An arginine near the end of the target chain marked this site, a long, charged side chain on the same helix as a hydrophobic leucine, methionine and phenylalanine. The target was a gammaproteobacterial protein with a solute-binding protein family 3/N-terminal domain, and the binder was a 63-residue minibinder.

Target sequence: MFRTLILSLLLGVPLSAAHAEEHLTLCHEDRDSYPWVLRDGGGLNVELLAQVAEALQLRLQFVAVPWKRCLAGLEDGHYDGAFAASFKTERLAMGRYPTTAEGDLDVSKRLHLSLYALYRRRGDQLGWDGQRLLGLQGRIGSLSGFSIVDFLRQHGAEVDETSRDPLELLHMLRMGRVQGVALQAPRADQLLSQHADLAAGVEKIALPLEQKPYFLMLSHALVAERPALAAALWSEIERQRDSTKYQLREMEFFRQR

Starting binder: FKYPDQMVRLVDSIDPAGRSNEDLDEVLDFFTEVLAEAPRTPENRRLRRVLRRQIRRIRRLRR

The two are predicted to dock like this:
Amino acid sequence: MFRTLILSLLLGVPLSAAHAEEHLTLCHEDRDSYPWVLRDGGGLNVELLAQVAEALQLRLQFVAVPWKRCLAGLEDGHYDGAFAASFKTERLAMGRYPTTAEGDLDVSKRLHLSLYALYRRRGDQLGWDGQRLLGLQGRIGSLSGFSIVDFLRQHGAEVDETSRDPLELLHMLRMGRVQGVALQAPRADQLLSQHADLAAGVEKIALPLEQKPYFLMLSHALVAERPALAAALWSEIERQRDSTKYQLREMEFFRQR
Amino acid sequence: FKYPDQMVRLVDSIDPAGRSNEDLDEVLDFFTEVLAEAPRTPENRRLRRVLRRQIRRIRRLRR
């Protein structure tokens, strides 16, 4: 028995099929990634995905778990998607990123771009000139399972990947357990603004490491079973992200003083 | 501004071409407000420059 379950805002919308009750479960990291995903359930990615869900008449359930568990659950099909994911080649075994017709990563379907920065103790000789790590004498700390690890290793760093807590990493840096820390800049800058003791002893290296696109990954099972839905999710992300309403909302987050 | 580099990138990323007049008016109002909040200091120089450029582009499209 079919019922129209979604409030129709469009004139002439026909009666919908039962899939209007379709639910998808999306996991994400259980730590704040300001301003994209916040542990209180907010963030720009959540707002964007809520608009996508409305447009596609879907119900989305968001689940906060440790990132490696999110990816494992994506691989197992326990989660339909994992969001705020940068690209790493090994993650292709765990799920799907959006691709072009040629099979390349489709950056146009990203949720957002985020900037990675390198942090050092004030006065340390660790540096970055855009191509090379300078004055490298110790390990660089990074979040466990994050894609910046490959970038750092490719530039000759030994990486300490033992923590999943960015505040812990900044404390490790202050205490001298690592020579540097690589973190998403808004995430680290917010923590430094909240912890005067860290801000007194730690500084951001002015030139950023890289700018990375972040995606909704979908499980292989979802893409195989529902290829039209998967394509619609990624296309609607692009459409809503590029809308004037969302762009103004995004700029409002960064307007804060 | 707490995040001036991010704001510069977002403002610069807006392509005003092809938008409705209502959308252009909303963007123009927002950019005008942000420009008014960004005093003429060295730290705001890039932000002010990109805002002025985008405001001029929108105004040309609205004519």

All structures and outcomes here were computed, and none was checked by experiment. Each variant was made from the best design at that point, called the parent, and compared with it.

## Q6N/V27N

Gln6, in the binder's first helix, rested on target Phe254, while Val27, in the second, only grazed target Thr244 and Leu248. The predicted interaction suffered with Q6N/V27N, and the starting design remained the parent. Asn6 still met Phe254, and Asn27 merely brushed the target. A polar amide may have suited the surroundings of Leu248 poorly, but the two substitutions could not be judged separately.

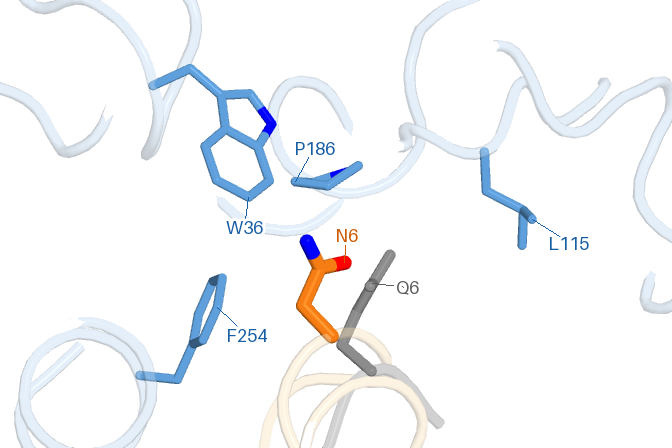
Q6N beside target Leu115, Pro186 and Phe254, with the old side chain gray, the new one orange and target residues blue. Each close-up shows one of several predicted models, with close polar atoms joined by dashes; the discussion ignores those that don't recur across predictions.

## Q6S

This variant changed only Gln6, the binder residue lying against target Phe254. Per the model, Q6S probably enhanced recognition of the target, and it became the parent. Ser6 kept the Phe254 contact and hydrogen-bonded to target Asp189 through both side chain and backbone. Its small size likely let the start of the helix approach that carboxylate.

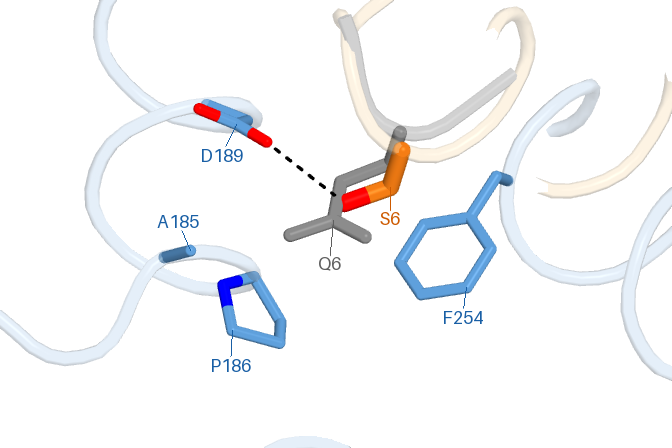
Q6S near target Pro186, Asp189 and Phe254, with the old binder laid onto the new pose.

## F1Y/I14F

Binder Phe1 had no steady contact in this parent, and Ile14, in the loop after the first helix, lay against target Gln247 and Met251. The modelled interaction of F1Y/I14F gained strength over the parent, and both substitutions were carried forward. Tyr1 reached target Arg257, Phe14 only skimmed Gln247, and binder Val27 settled against Leu248. With contacts both gained and lost, neither substitution could be given the credit.

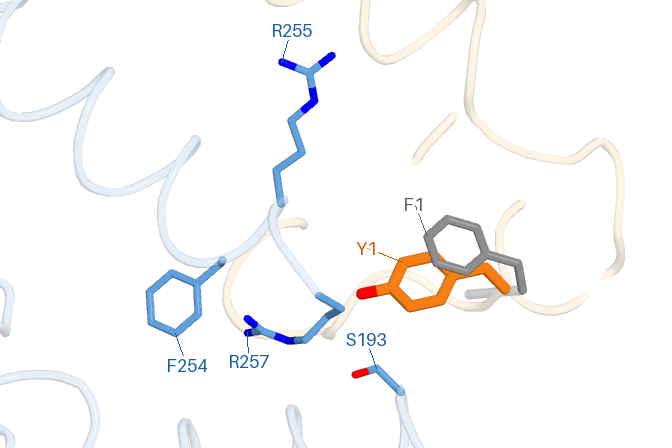
F1Y among target Ser193, Phe254, Arg255 and Arg257.

## D5T

Asp5, early in the binder's first helix, formed a salt bridge with target Lys204 but also sat near the like charge of Asp189. The computed interaction suffered with D5T, which was dropped. Thr5 found no lasting partner, and binder Pro4 came away from target Asp189 and Ser193. The salt bridge was apparently worth more than relief from the repulsion.

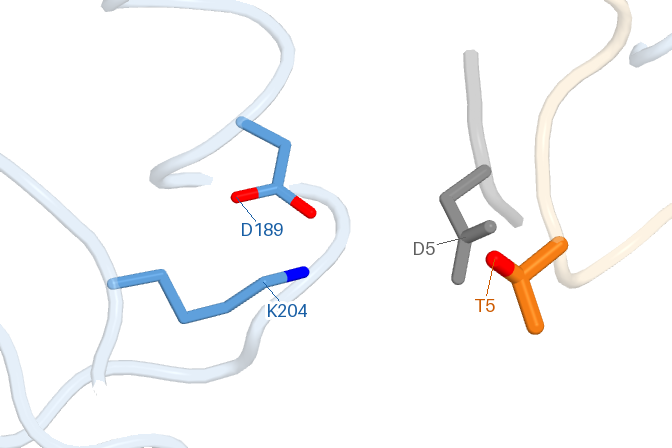
D5T beside target Asp189 and Lys204.

## S6K

Binder Ser6 hydrogen-bonded to target Asp189 and touched Phe254. Per the model, S6K probably impaired recognition, so serine stayed. Lys6 retained only Phe254 and formed no salt bridge with Asp189, despite its complementary charge. Like the original glutamine, it was probably too long for the close approach that serine allowed.

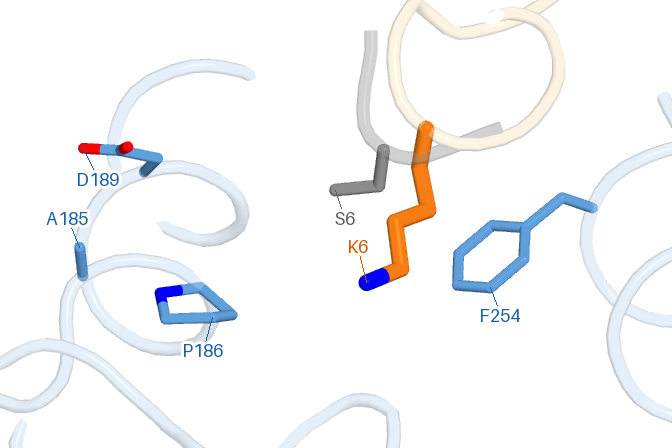
S6K near target Pro186, Asp189 and Phe254.

## R19N/V27M

Arg19, in the loop before the binder's second helix, hydrogen-bonded to target Thr244 and Gln247, and Val27 leaned on Leu248. The predicted interaction of R19N/V27M lost strength against the parent, and neither substitution was kept. Met27 added contact with target Met251, but the shorter Asn19 reached only Thr244, and binder Asp23 lost its own hydrogen bond to that threonine. The thinner polar network was a plausible cause, although methionine could have contributed.

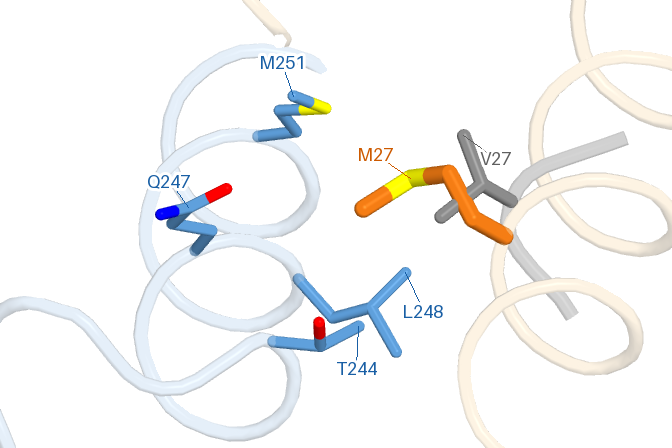
V27M beside target Thr244, Gln247, Leu248 and Met251.

## P4K

Pro4, just ahead of the binder's first helix, nestled against target Asp189, Ser193 and Phe254. The modelled interaction suffered with P4K, and proline was retained. Lys4 made new hydrogen bonds to target Tyr34 and the backbone of Arg257, but binder Ser6 lost its bonds to Asp189. The compact, rigid proline had likely held the neighbouring serine in position.

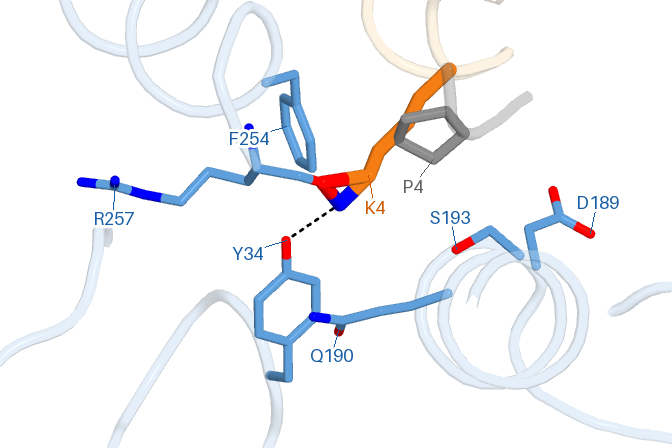
P4K among target Tyr34, Asp189, Ser193, Phe254 and Arg257.

## E26L

Glu26, in the binder's second helix, lay against target Leu248. Per the model, E26L probably left recognition intact, and the parent was unchanged. Leu26 hardly reached Leu248, which suggested that this position was too peripheral to profit from a hydrophobic pairing.

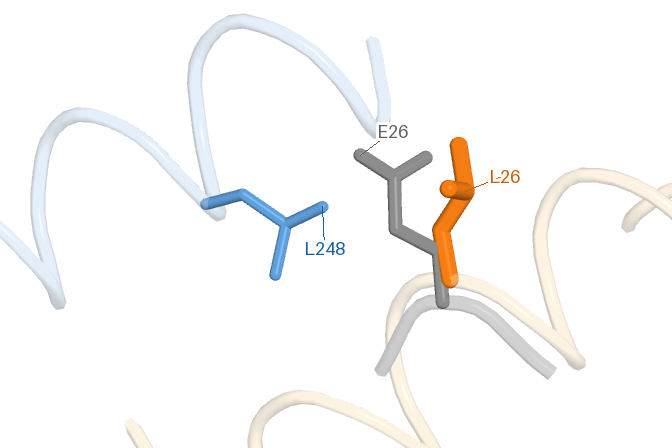
E26L beside target Leu248.

## M7E/F30D

Met7, in the binder's first helix, touched target Phe254 and Arg255, while Phe30, in the second, covered Leu248, Met251, Glu252 and Arg255. The predicted interaction of M7E/F30D lost a great deal of strength, and the variant was discarded. It could not be placed on the target with confidence, so its contacts were unknown. Burying carboxylates against a largely hydrophobic patch was probably costly, even with Arg255 nearby, though each substitution's share remained unclear.

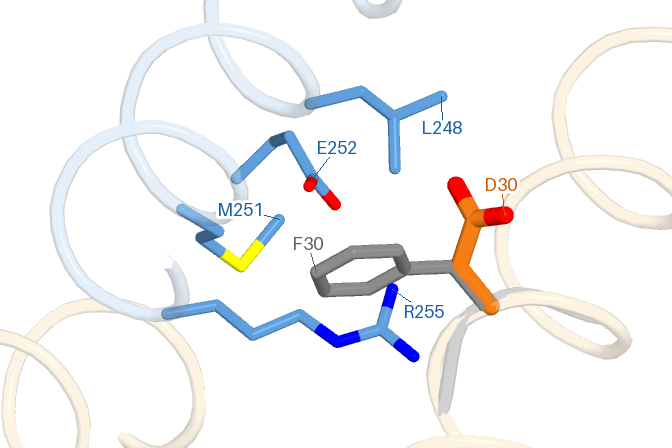
F30D near target Leu248, Met251, Glu252 and Arg255, with the variant laid onto the earlier design's pose.

## D5V

Here valine replaced binder Asp5, the salt-bridge partner of target Lys204. The computed interaction suffered with D5V, and aspartate stayed. Val5 made no steady contact, binder Pro4 left target Asp189 and Ser193, and the Ser6 backbone bond to Asp189 disappeared. Since polar threonine and nonpolar valine fared alike, the missing charge was the likely cause, though both also branch at the beta carbon, which helices disfavor.

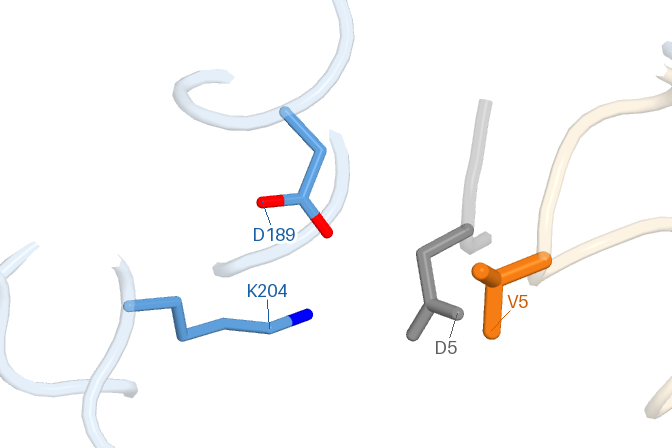
D5V beside target Asp189 and Lys204.

## P4Y

Tyrosine took the place of binder Pro4, which sat against target Asp189, Ser193 and Phe254. Per the model, P4Y probably impaired recognition, and it was set aside. Tyr4 found no stable contact, and binder Tyr3 left Arg255 to hydrogen-bond with target Tyr34 and Gln190. As with lysine here, Ser6 let go of Asp189, supporting the idea that proline organized this segment.

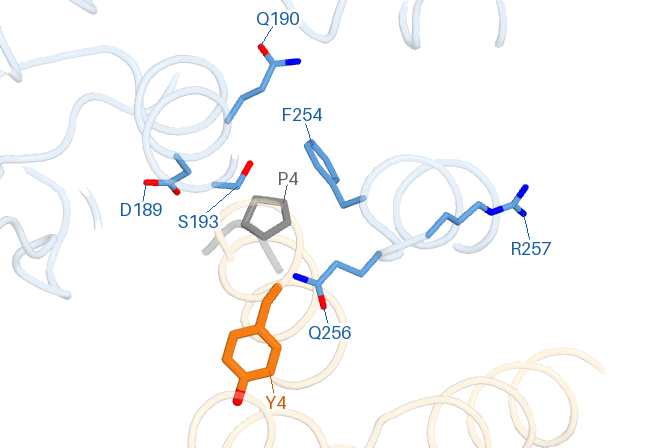
P4Y among target Asp189, Gln190, Ser193 and Phe254.

## F30Q

This variant changed only binder Phe30, whose ring spanned target Leu248, Met251, Glu252 and Arg255. The modelled interaction of F30Q lost strength against the parent, so phenylalanine remained. Gln30 kept Leu248 and Met251 but missed the other two, and binder Pro4 and Ser6 also lost contacts around target Asp189. A narrower, polar side chain evidently could not replace the ring's broad hydrophobic face.

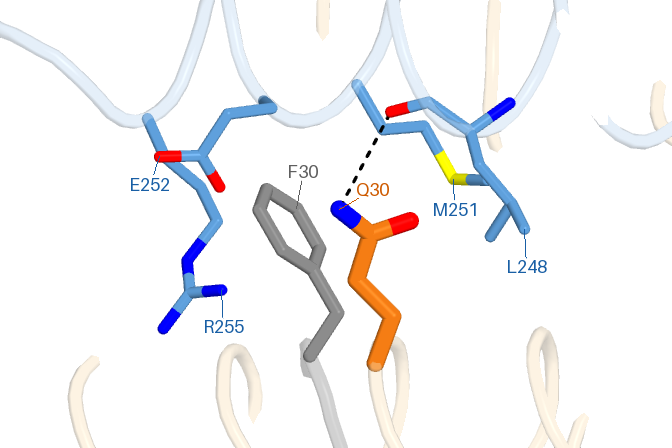
F30Q beside target Leu248, Met251, Glu252 and Arg255.

## V34E

Val34, in the binder's second helix, pressed against target Arg255. The predicted interaction was essentially unaffected by V34E, which was not adopted. Glu34 formed a salt bridge with Arg255, but binder Glu33 and Glu37 lost theirs, and Phe30 lost touch with the arginine. The new acid seemed simply to take a partner from its neighbours.

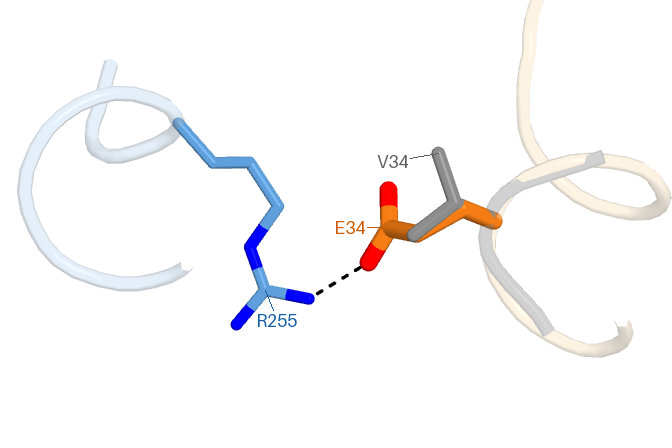
V34E beside target Arg255.

## L10Y/V27P

Leu10, in the binder's first helix, fitted against target Glu250, Met251 and Phe254, and Val27 touched Leu248. Per the model, L10Y/V27P probably impaired recognition severely, and the parent stood. No reliable binding arrangement emerged. Tyrosine may have crowded the leucine's space, and proline may have disrupted the second helix; either could have been enough.

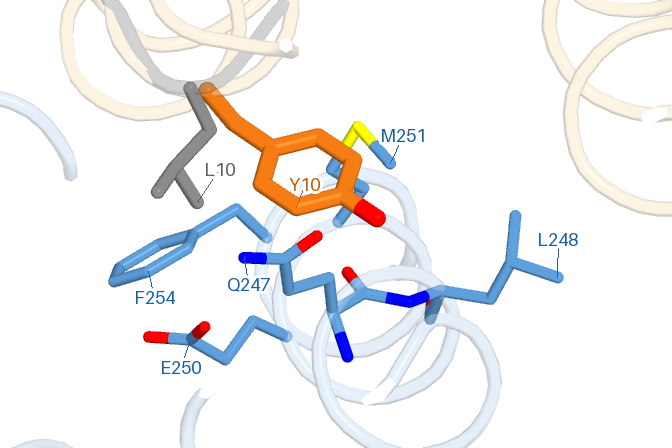
L10Y near target Glu250, Met251 and Phe254, with the variant laid onto the earlier design's pose.

## R9D

Arg9, in the binder's first helix, lay close to the like charge of target Lys204. The predicted interaction of R9D gained strength over the parent, and the substitution was kept. Asp9 took over the Lys204 salt bridge from binder Asp5, while Tyr1 and the Lys2 backbone gained hydrogen bonds to target Ser193. Turning repulsion into attraction likely outweighed placing another acid near target Asp189.

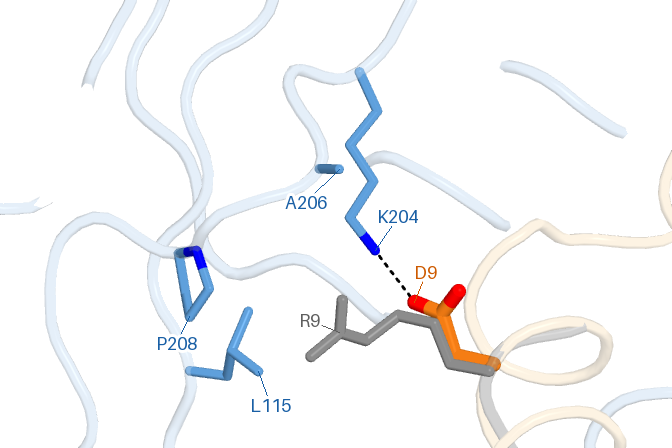
R9D near target Leu115, Lys204, Ala206 and Pro208.

## What the predictions favor

The best design carried F1Y/Q6S/R9D/I14F. Its predicted interface was confident and far better than that of the starting binder.

Final binder: YKYPDSMVDLVDSFDPAGRSNEDLDEVLDFFTEVLAEAPRTPENRRLRRVLRRQIRRIRRLRR

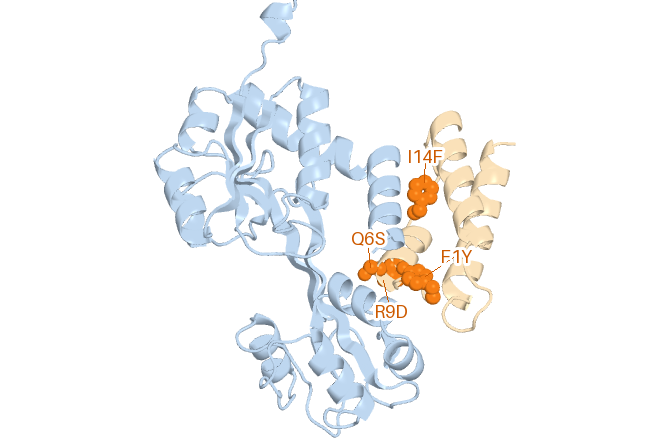
The whole final complex, with the target pale blue, the binder pale orange and side chains that differ from the start as orange spheres.

The predictions favored hydrophobic cover for target Leu248, Met251 and Phe254, supplied by binder Met7, Leu10, Val27, Phe30 and Phe31. Among these, only Phe30 was changed alone, and its aromatic ring outperformed glutamine. Around target Asp189, they favored a rigid proline at binder position 4 and a small hydrogen-bonding serine at 6. Target Lys204 called for an acidic partner, with aspartate preferred at both 5 and 9.

At the edges, binder Arg19 and Asp23 held target Thr244, and Glu33 and Glu37 paired with Arg255. Neither another acid at 34 nor a leucine at 26 brought a predicted gain. The changes to avoid were long or bulky side chains at 4 and 6, a positive charge facing Lys204 and, on the evidence of paired substitutions, acids at 7 and 30 or tyrosine at 10 with proline at 27.